Antibody mutations at the surface of a bacterial DUF4099 protein

The target is a bacterial DUF4099 domain-containing protein, and the sequence shown may be just one domain of it.

Target sequence: MNQNDNRIFRKEDLDWKELETIGIHKEELEKSGDMELLLQGEETETVPLKIRTSALRLTMDATLRITVGTDGKPVMEINGISPEAESEAGG

The binder is an antibody Fv with heavy and light chains, starting from: VH: QVQLVQSGAEVKKPGASVKVSCKASGYTFTSYFMHWVRQAPGQGLEWMGRIDPNDGNAKYAPRLQDRVTMTRDTSTSTVYMELSSLRSEDTAVYYCARSHTPNIVYWGQGTTVTVSS VL: DVVMTQSPLSLPVTLGQPASISCKSSQSLVSSTGYNLLNWFQQRPGQSPRRLIYWASTRDSGVPDRFSGSGSGTDFTLKISRVEAEDVGVYYCMQLLLAIRTFGQGTRLEIK

Folding the sequences together gives this model.
């Protein structure tokens, strides 16, 4: 009980197939330790998001947080970081 | 070459405030949390809090929450830590540290703050 | 809320001998996927801290292989296989389970 007192969400509360399509990878969040923060309702460290379609290339950094949407269901909130124009981020 | 350069040493009286700066270079400033950690003379490390430079959102150690404020200026790539109502026990070296997954990799040189009558 | 307890707090070691430092947490640091969310830091005299080990056992870039980390759950160990003069300093563990980070008290390593 005490080990999980801080968690307020579960991994299965989100649609990871949908999140993968926008560059949010379950396995990477687990590997980085950010999943643990997410399940506590906390903001993650910066994660890279890459979205690639036939018409679009988007690379951005963001922080993530699970919140409760207007329908009462958990949703992933994405807080984008405006990329500086200076360079392609160090690759 | 990530660099974190902190402001100079400060001497303060009890009840005053101190504001320490940490200027970042060598990376995209808004992409990484900045942490503050302090160390009283002869003592261990105490985590004070962290700020997300992208939006200014901060989270503080509960013990310090009433007295610490962290801010940033994205135009100068600088974070600030302000500690109010200073006491002699706040005498310490104050470090900024940049996070990287998994957490805290680069440290500033430290800022000595001395609180004495 | 997570208390980190190190032992010993002072560790005199003969040059060339091994050293072992214990870190215990008040609650399990195991993530939902099995990672141990614990880092080790070294602080040489007069210097800022530096990360040595992350996720309990992974050496950071540039850290000599004489340093190793082990442990799981609540019990963690940092080992130095053969202490060198440059290893003098204070060693800290830090938990990353909670957004509010906490350090152990530190272990001062000295050459006797």
């Amino acid at each position: 009980m005490n080990q999980n007192d801080n968690r307020i969400f579960r991994k299965e509360d989100l649609d990871w197939k949908e999140l993968e399509t926008i560059g949010i990878h379950k396995e990477e969040l687990e590997k980085s330790g950010d999943m643990e923060l997410l399940l506590q309702g906390e903001e993650t460290e910066t994660v890279p998001l890459k979205i690639r379609t036939s018409a679009l290339r988007l690379t951005m950094d963001a922080t993530l947080r699970i919140t409760v949407g207007t329908d009462g269901k958990p949703v992933m909130e994405i807080n984008g970081i405006s990329p500086e124009a200076e360079s392609e981020a160090g690759g | 070459q990530v660099q974190l350069v902190q402001s100079g040493a400060e001497v303060k009286k009890p009840g005053a405030s101190v504001k320490v700066s940490c200027k970042a270079s060598g990376y995209t400033f808004t992409s990484y949390f900045m942490h503050w950690v302090r160390q009283a003379p002869g003592q261990g490390l105490e985590w004070m809090g962290r700020i997300d430079p992208n939006d200014g959102n901060a989270k503080y150690a509960p013990r310090l929450q009433d007295r610490v404020t962290m801010t940033r200026d994205t135009s100068t790539s600088t974070v600030y830590m302000e500690l109010s109502s200073l006491r002699s026990e706040d005498t310490a070296v104050y470090y900024c540290a940049r996070s990287h997954t998994p957490n805290i990799v680069y440290w500033g040189q430290g800022t000595t703050v001395t609180v004495s009558s | 809320d997570v208390v980190m307890t190190q032992s010993p707090l002072s560790l005199p070691v003969t040059l060339g001998q091994p050293a072992s430092i214990s870190c215990k947490s008040s609650q399990s640091l195991v993530s939902s996927t099995g990672y141990n969310l614990l880092n080790w830091f070294q602080q040489r005299p007069g210097q800022s801290p530096r990360r040595l080990i992350y996720w309990a056992s992974t050496r950071d870039s540039g850290v000599p292989d004489r340093f190793s980390g082990s442990g799981s759950g609540t019990d963690f160990t940092l080992k130095i296989s053969r202490v060198e003069a440059e290893d003098v300093g204070v060693y800290y563990c830090m938990q990353l389970l909670l957004a509010i980070r906490t350090f152990g008290q530190g272990t001062r390593l000295e050459i006797k």

The site is largely acidic. It includes a helical stretch bearing target Glu30, Lys31, Ser32 and Glu36, a loop running from Glu42 to Thr46, and Asp61 on a strand. Numbering is sequential along each chain, and binder residues are marked heavy or light. All structures and binding effects described here are computed predictions rather than measurements. Each variant is made from, and compared with, the best design so far, called the incumbent.

1. Problem: Light Thr33, in CDR-L1, rests against target Glu30. Is predicted binding weaker or stronger with light T33G? Solution: Stronger, and this variant becomes the incumbent. The glycine hardly reaches target Glu30, so the threonine's packing appears dispensable. The contacts do not explain the gain, though losing a branched side chain may let the loop settle more comfortably beside the helix.

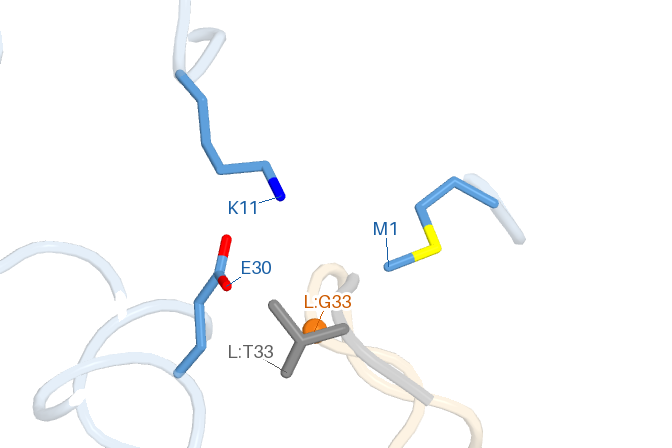
Light T33G is shown with target Met1, Lys11 and Glu30, the old side chain in gray, the new residue in orange and the target residues in blue. Here and below, any dashes link polar atoms that lie close in one sampled model; the text counts only contacts that most of the models share.

2. Problem: Heavy Pro102, in CDR-H3, grazes target Ser32, while light Leu37, in CDR-L1, lies against target Glu36. Is the variant with heavy P102G and light L37I predicted to outperform the incumbent at binding? Solution: No, it underperforms by a wide margin, and neither mutation is kept. No reliable bound arrangement emerges. Glycine may loosen a loop that proline holds rigid, and isoleucine branches closer to the backbone than leucine, which could spoil the fit. Either or both may be responsible.

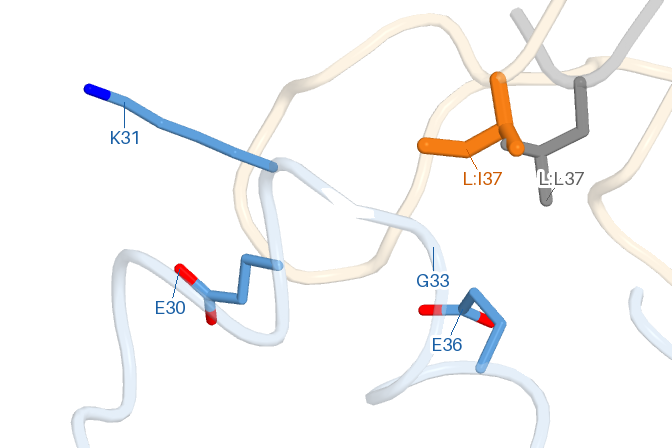
Light L37I is shown with target Glu30, Lys31, Gly33 and Glu36.

3. Problem: Heavy Tyr27, in CDR-H1, just reaches target Glu84, and light Ser31, in CDR-L1, brushes target Met1, Arg7, Glu30 and Glu36. Do heavy Y27R and light S31K together favour predicted binding or disfavour it? Solution: They disfavour it strongly, so the incumbent stays. The antibody cannot be placed on the target with confidence. Extra positive charge is evidently no guarantee at an acidic site. The lysine might be crowded, or repelled by target Arg7, but its effect cannot be separated from that of heavy Y27R.

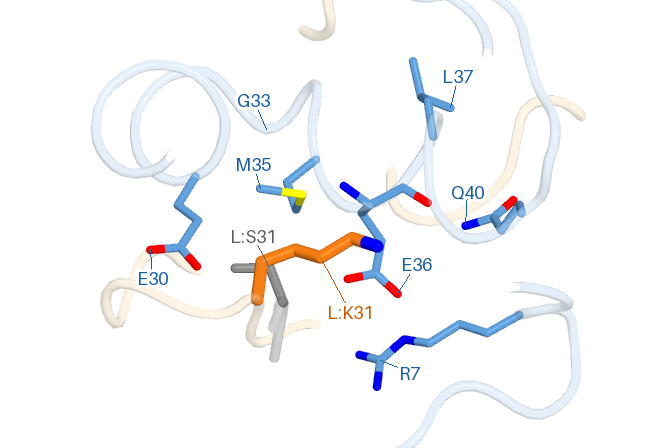
Light S31K is overlaid on the earlier pose, near target Arg7, Glu30, Glu36 and Gln40.

4. Problem: Light Ser31 still makes its glancing contacts, including those with target Arg7, Glu30 and Glu36. Does light S31I alone weaken or strengthen the modelled association with the target? Solution: It weakens it greatly and is discarded. There is no trustworthy complex to inspect. Isoleucine and lysine differ in chemistry but are both larger than serine, so limited room at this position would fit both results.

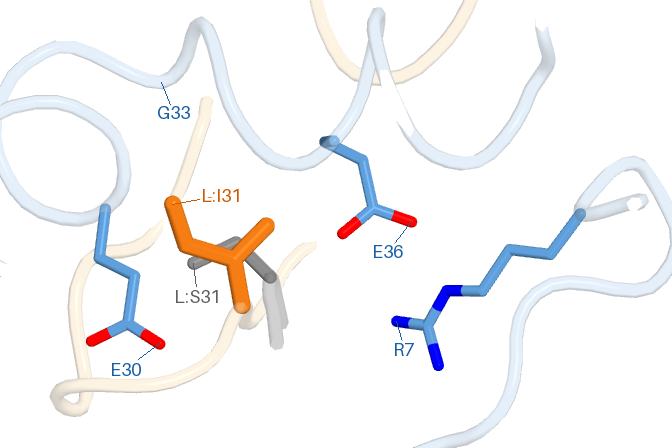
Light S31I is overlaid on the earlier pose, with target Arg7, Glu30, Gly33 and Glu36.

5. Problem: Heavy Tyr32, in CDR-H1, has only marginal contact with target Thr46. Is the binder expected to be weaker or stronger with heavy Y32H? Solution: Much weaker, and the tyrosine stays. The variant's position on the target is uncertain, and so faint an original contact does not explain the loss. The tyrosine ring may support the shape of the binding loops in a way that the smaller, more polar histidine cannot.

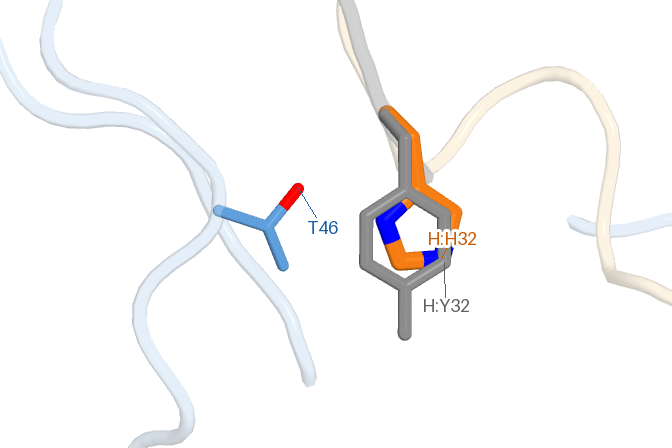
Heavy Y32H is overlaid on the earlier pose beside target Thr46.

6. Problem: Heavy Thr28, in CDR-H1, sits against target Pro83, and heavy Pro102 grazes target Ser32. Does the variant with heavy T28R and P102V outperform the incumbent in predicted binding? Solution: Yes, it outperforms, and both mutations are carried forward. Heavy Arg28 forms a salt bridge with target Asp61, while heavy Val102 fits against target Gly33 and Asp34. Hydrogen bonds from heavy Thr30 and Asn54 to the target backbone, at Ser82 and Gly80 respectively, disappear. The new charge pair and closer packing plausibly outweigh those losses, although neither mutation can be credited alone.

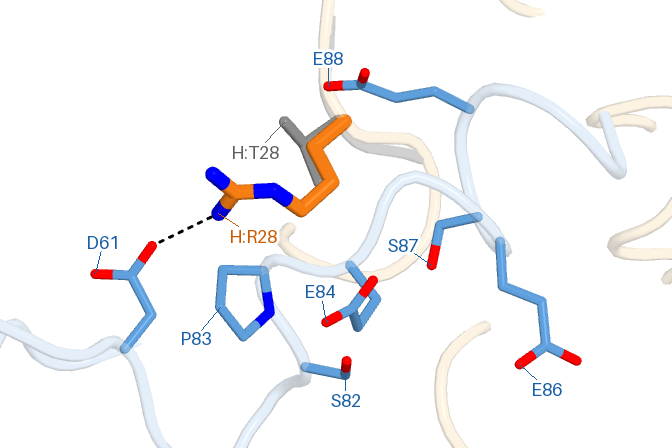
Heavy T28R is shown with target residues including Asp61, Pro83 and Glu88.

7. Problem: Heavy Thr101, in CDR-H3, leans on target Ser32. Does heavy T101K favour computed binding or disfavour it? Solution: It disfavours it sharply and is dropped. The prediction settles on no dependable binding mode. Although target Glu45 offers a negative charge nearby, a long lysine may not fit where the compact threonine meets the target.

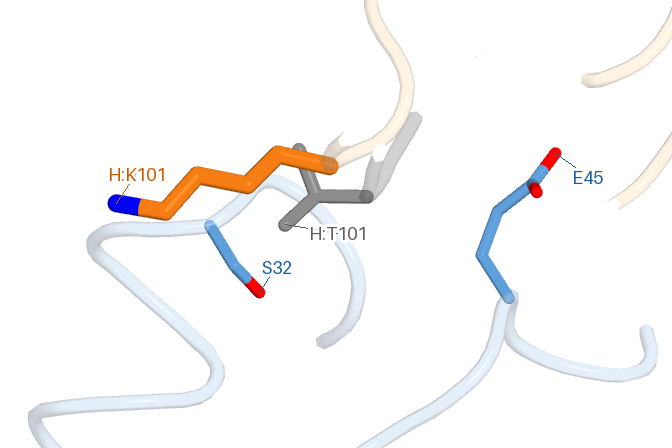
Heavy T101K is overlaid on the earlier pose, with target Ser32 and Glu45.

8. Problem: Heavy Tyr32 still only skims target Thr46, but its loop now carries heavy Arg28. In this background, does heavy Y32H weaken or strengthen the predicted association? Solution: It weakens it severely again, and the incumbent stands. Once more the complex cannot be modelled with confidence. The same result in two backgrounds suggests that the tyrosine has a role which the added contacts cannot replace.

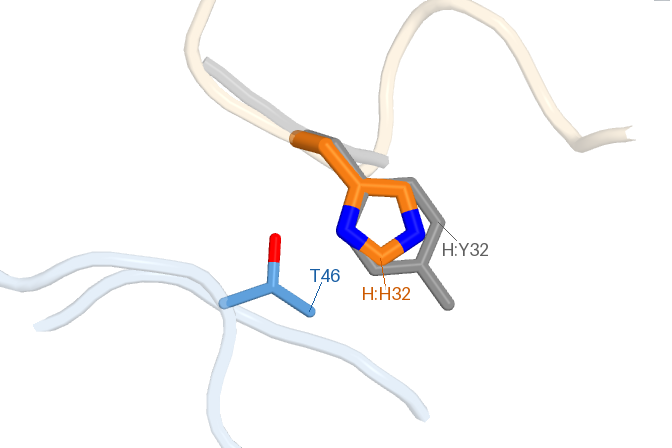
Heavy Y32H appears with target Thr46, superimposed on the earlier pose.

9. Problem: Heavy Arg28 makes a salt bridge with target Asp61, and heavy Lys59, in CDR-H2, lies against target Glu42 and pairs with its charge. Is modelled binding weaker or stronger with heavy R28G and K59N? Solution: Far weaker, so both basic residues stay. No convincing docked structure results. Neither glycine nor asparagine can form a salt bridge, so lost attraction to the acidic surface is a likely cause, though the share of each mutation is unknown.

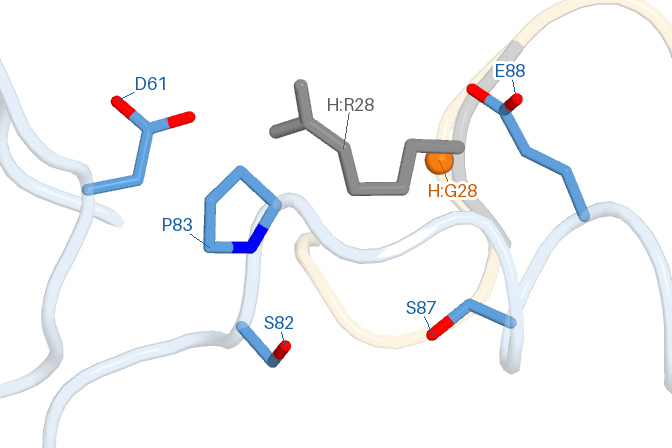
Heavy R28G is overlaid on the earlier pose, near target Asp61, Pro83 and Glu88.

10. Problem: Heavy Thr101 remains in contact with target Ser32. Is the heavy T101N variant expected to outperform the incumbent at binding? Solution: No, they perform about alike, and threonine is retained. The asparagine rests on target Ser32 as well. Set beside the lysine result, this suggests that the position accepts compact, neutral, polar side chains more readily than a long, charged one.

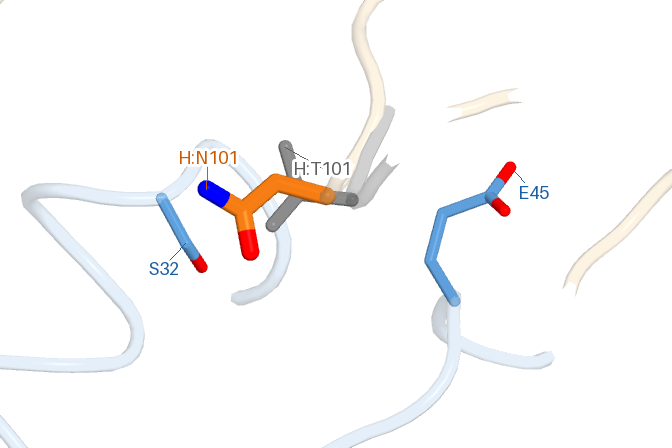
Heavy T101N is shown with target Ser32 and Glu45.

11. Problem: In CDR-H3, heavy Ser99 hydrogen-bonds to target Glu45, and heavy Val102 contacts target Gly33 and Asp34. Do heavy S99R and V102N favour predicted binding or disfavour it? Solution: They disfavour it, and neither is adopted. Heavy Arg99 forms a salt bridge with target Asp34, hydrogen-bonds to the backbone of target Ser32 and lies along target Glu45. Heavy Asn102 now meets target Ser32, heavy Thr101 loses its packing there, and light Trp55 gains contact with target Lys31. These new interactions do not by themselves explain a decline. Accommodating arginine, losing the serine's hydrogen bond or giving up valine's packing may cost more than they return.

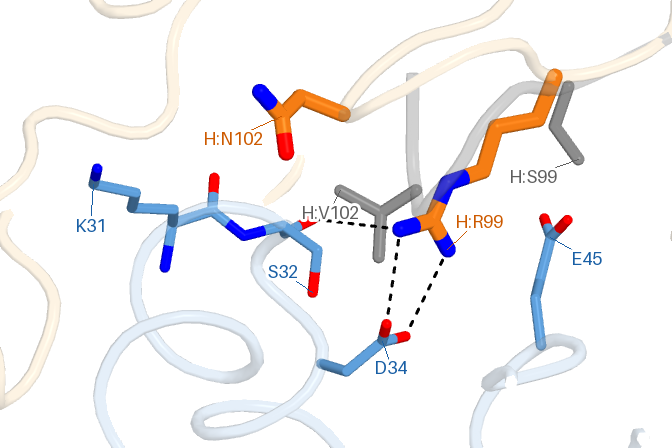
Heavy S99R and V102N are shown with target Lys31, Ser32, Asp34 and Glu45, the old binder overlaid on the new pose.

12. Problem: Heavy Tyr32 lies at the edge of contact with target Thr46. Does heavy Y32Q weaken or strengthen the computed association? Solution: It weakens it greatly and is set aside. The bound geometry is again unresolved. Glutamine and histidine can both form hydrogen bonds, yet neither stands in for tyrosine, which points to the large aromatic ring as the probable requirement.

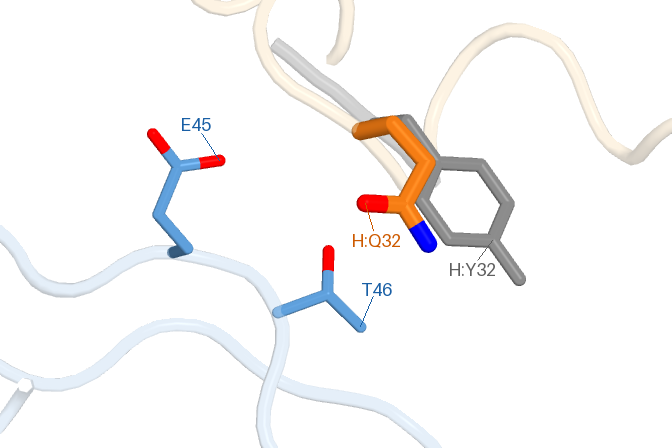
Heavy Y32Q is overlaid on the earlier pose, with target Glu45 and Thr46.

13. Problem: Heavy Asp52, in CDR-H2, sits close to target Glu43, which is also negatively charged. Is predicted binding weaker or stronger with heavy D52Y? Solution: Stronger, and the variant becomes the incumbent. Heavy Tyr52 nestles against target Glu45 and Thr63, and hydrogen-bonds to target Thr63 and to both the side chain and backbone of target Thr46. Elsewhere, heavy Tyr32 gains packing with target Glu45 and light Ser32 with target Lys11, while heavy Ser31 loses a backbone hydrogen bond to target Thr46 in this model. The mutation probably helps twice over, removing a charge repulsion and supplying a ring whose hydroxyl reaches polar partners.

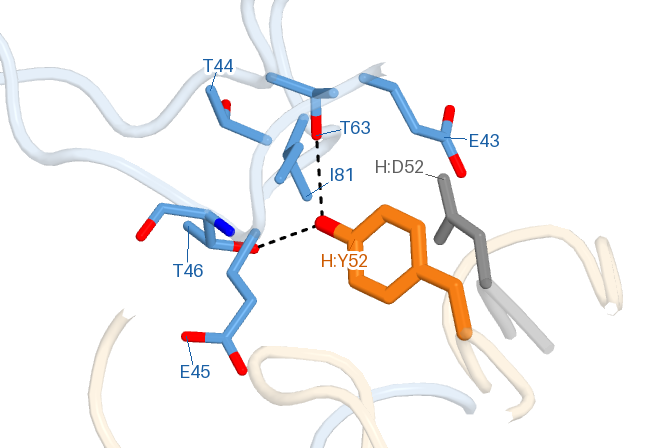
Heavy D52Y is shown with target residues including Glu43, Glu45, Thr46 and Thr63.

14. Problem: Light Ser32, in CDR-L1, touches target Lys11 and hydrogen-bonds through its backbone to target Lys11 and Glu36. Does the light S32M variant outperform the incumbent in modelled binding? Solution: No, it underperforms badly, and serine stays. The methionine lies against target Arg7 and Lys11 and keeps the backbone bond to target Glu36. The bond to target Lys11 is gone, however, as is the packing of heavy Phe33 against target Thr44. A long nonpolar side chain may suit these charged surroundings poorly and shift the antibody, though the contacts only partly explain so large a loss.

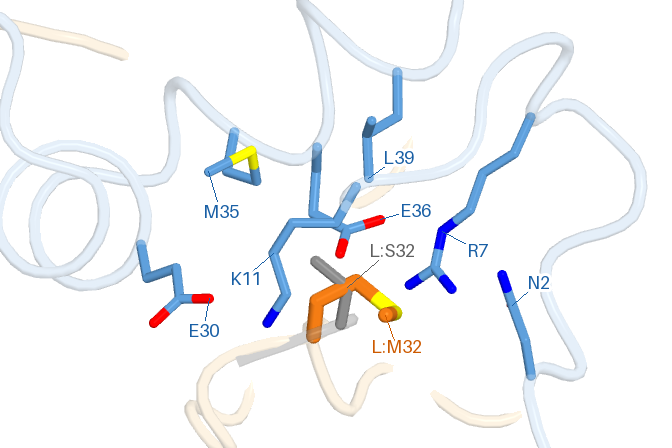
Light S32M is shown with target residues including Arg7, Lys11 and Glu36.

15. Problem: In the incumbent, heavy Val102 now rests on target Gly33 and Leu37. Is heavy V102H expected to favour binding or disfavour it? Solution: It disfavours it, so valine is kept. The histidine retains contact with target Leu37 and makes a backbone hydrogen bond to target Glu45, but no longer sits against target Gly33. Heavy Ser31 regains its bond to target Thr46, while heavy Thr101 loses one to the backbone of target Ser32. The larger, more polar ring may keep CDR-H3 from lying snugly against the target.

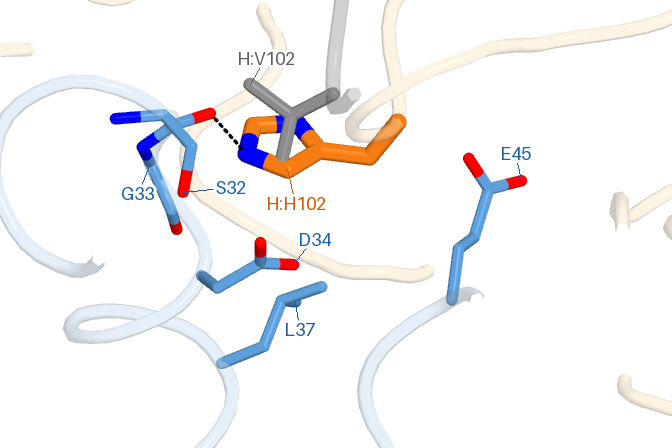
Heavy V102H is shown with target Ser32, Gly33, Asp34, Leu37 and Glu45.

The best design overall is variant 13, which carries light T33G and heavy T28R, D52Y and P102V. Its predicted binding is far better than that of the starting design, and its interface is modelled with moderate confidence.

Final sequence: VH: QVQLVQSGAEVKKPGASVKVSCKASGYRFTSYFMHWVRQAPGQGLEWMGRIYPNDGNAKYAPRLQDRVTMTRDTSTSTVYMELSSLRSEDTAVYYCARSHTVNIVYWGQGTTVTVSS VL: DVVMTQSPLSLPVTLGQPASISCKSSQSLVSSGGYNLLNWFQQRPGQSPRRLIYWASTRDSGVPDRFSGSGSGTDFTLKISRVEAEDVGVYYCMQLLLAIRTFGQGTRLEIK

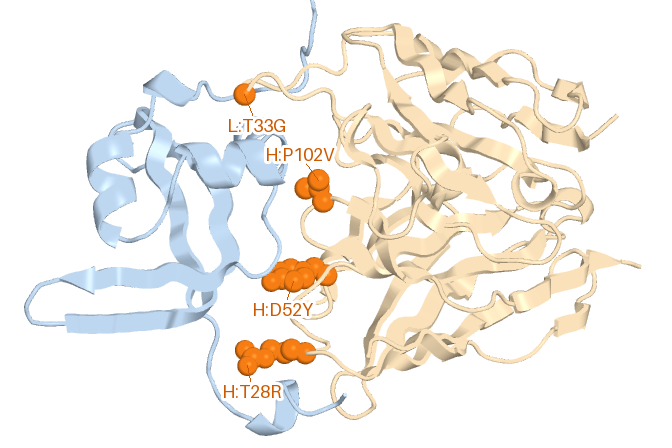
The whole final complex is shown with the target in pale blue, the binder in pale orange and the side chains that differ from the start as orange spheres.

The predictions favour a binder that surrounds target Glu45 with aromatic and small polar residues. Heavy Tyr32, Phe33 and Tyr52 press against it, heavy Ser99 hydrogen-bonds to it, and heavy Tyr52 also reaches target Thr46 and Thr63. Positive charge appears useful at particular places: heavy Arg28 opposite target Asp61 and Glu88, and heavy Lys59 opposite target Glu42.

Along the helical part of the site, the predictions favour compact side chains: threonine or asparagine at heavy 101, valine at heavy 102, serine at light 31 and 32, and glycine at light 33. Light Tyr35, Leu37, Trp55 and Leu97 complete the modelled contact with this stretch.

They argue against an acid at heavy 52, histidine or glutamine at heavy 32, bulky residues at light 31 or 32, lysine at heavy 101, histidine at heavy 102, and removing the two basic anchors together. Nor do they reward positive charge added indiscriminately: even on this acidic surface, a basic side chain seems to need both a partner and room to reach it.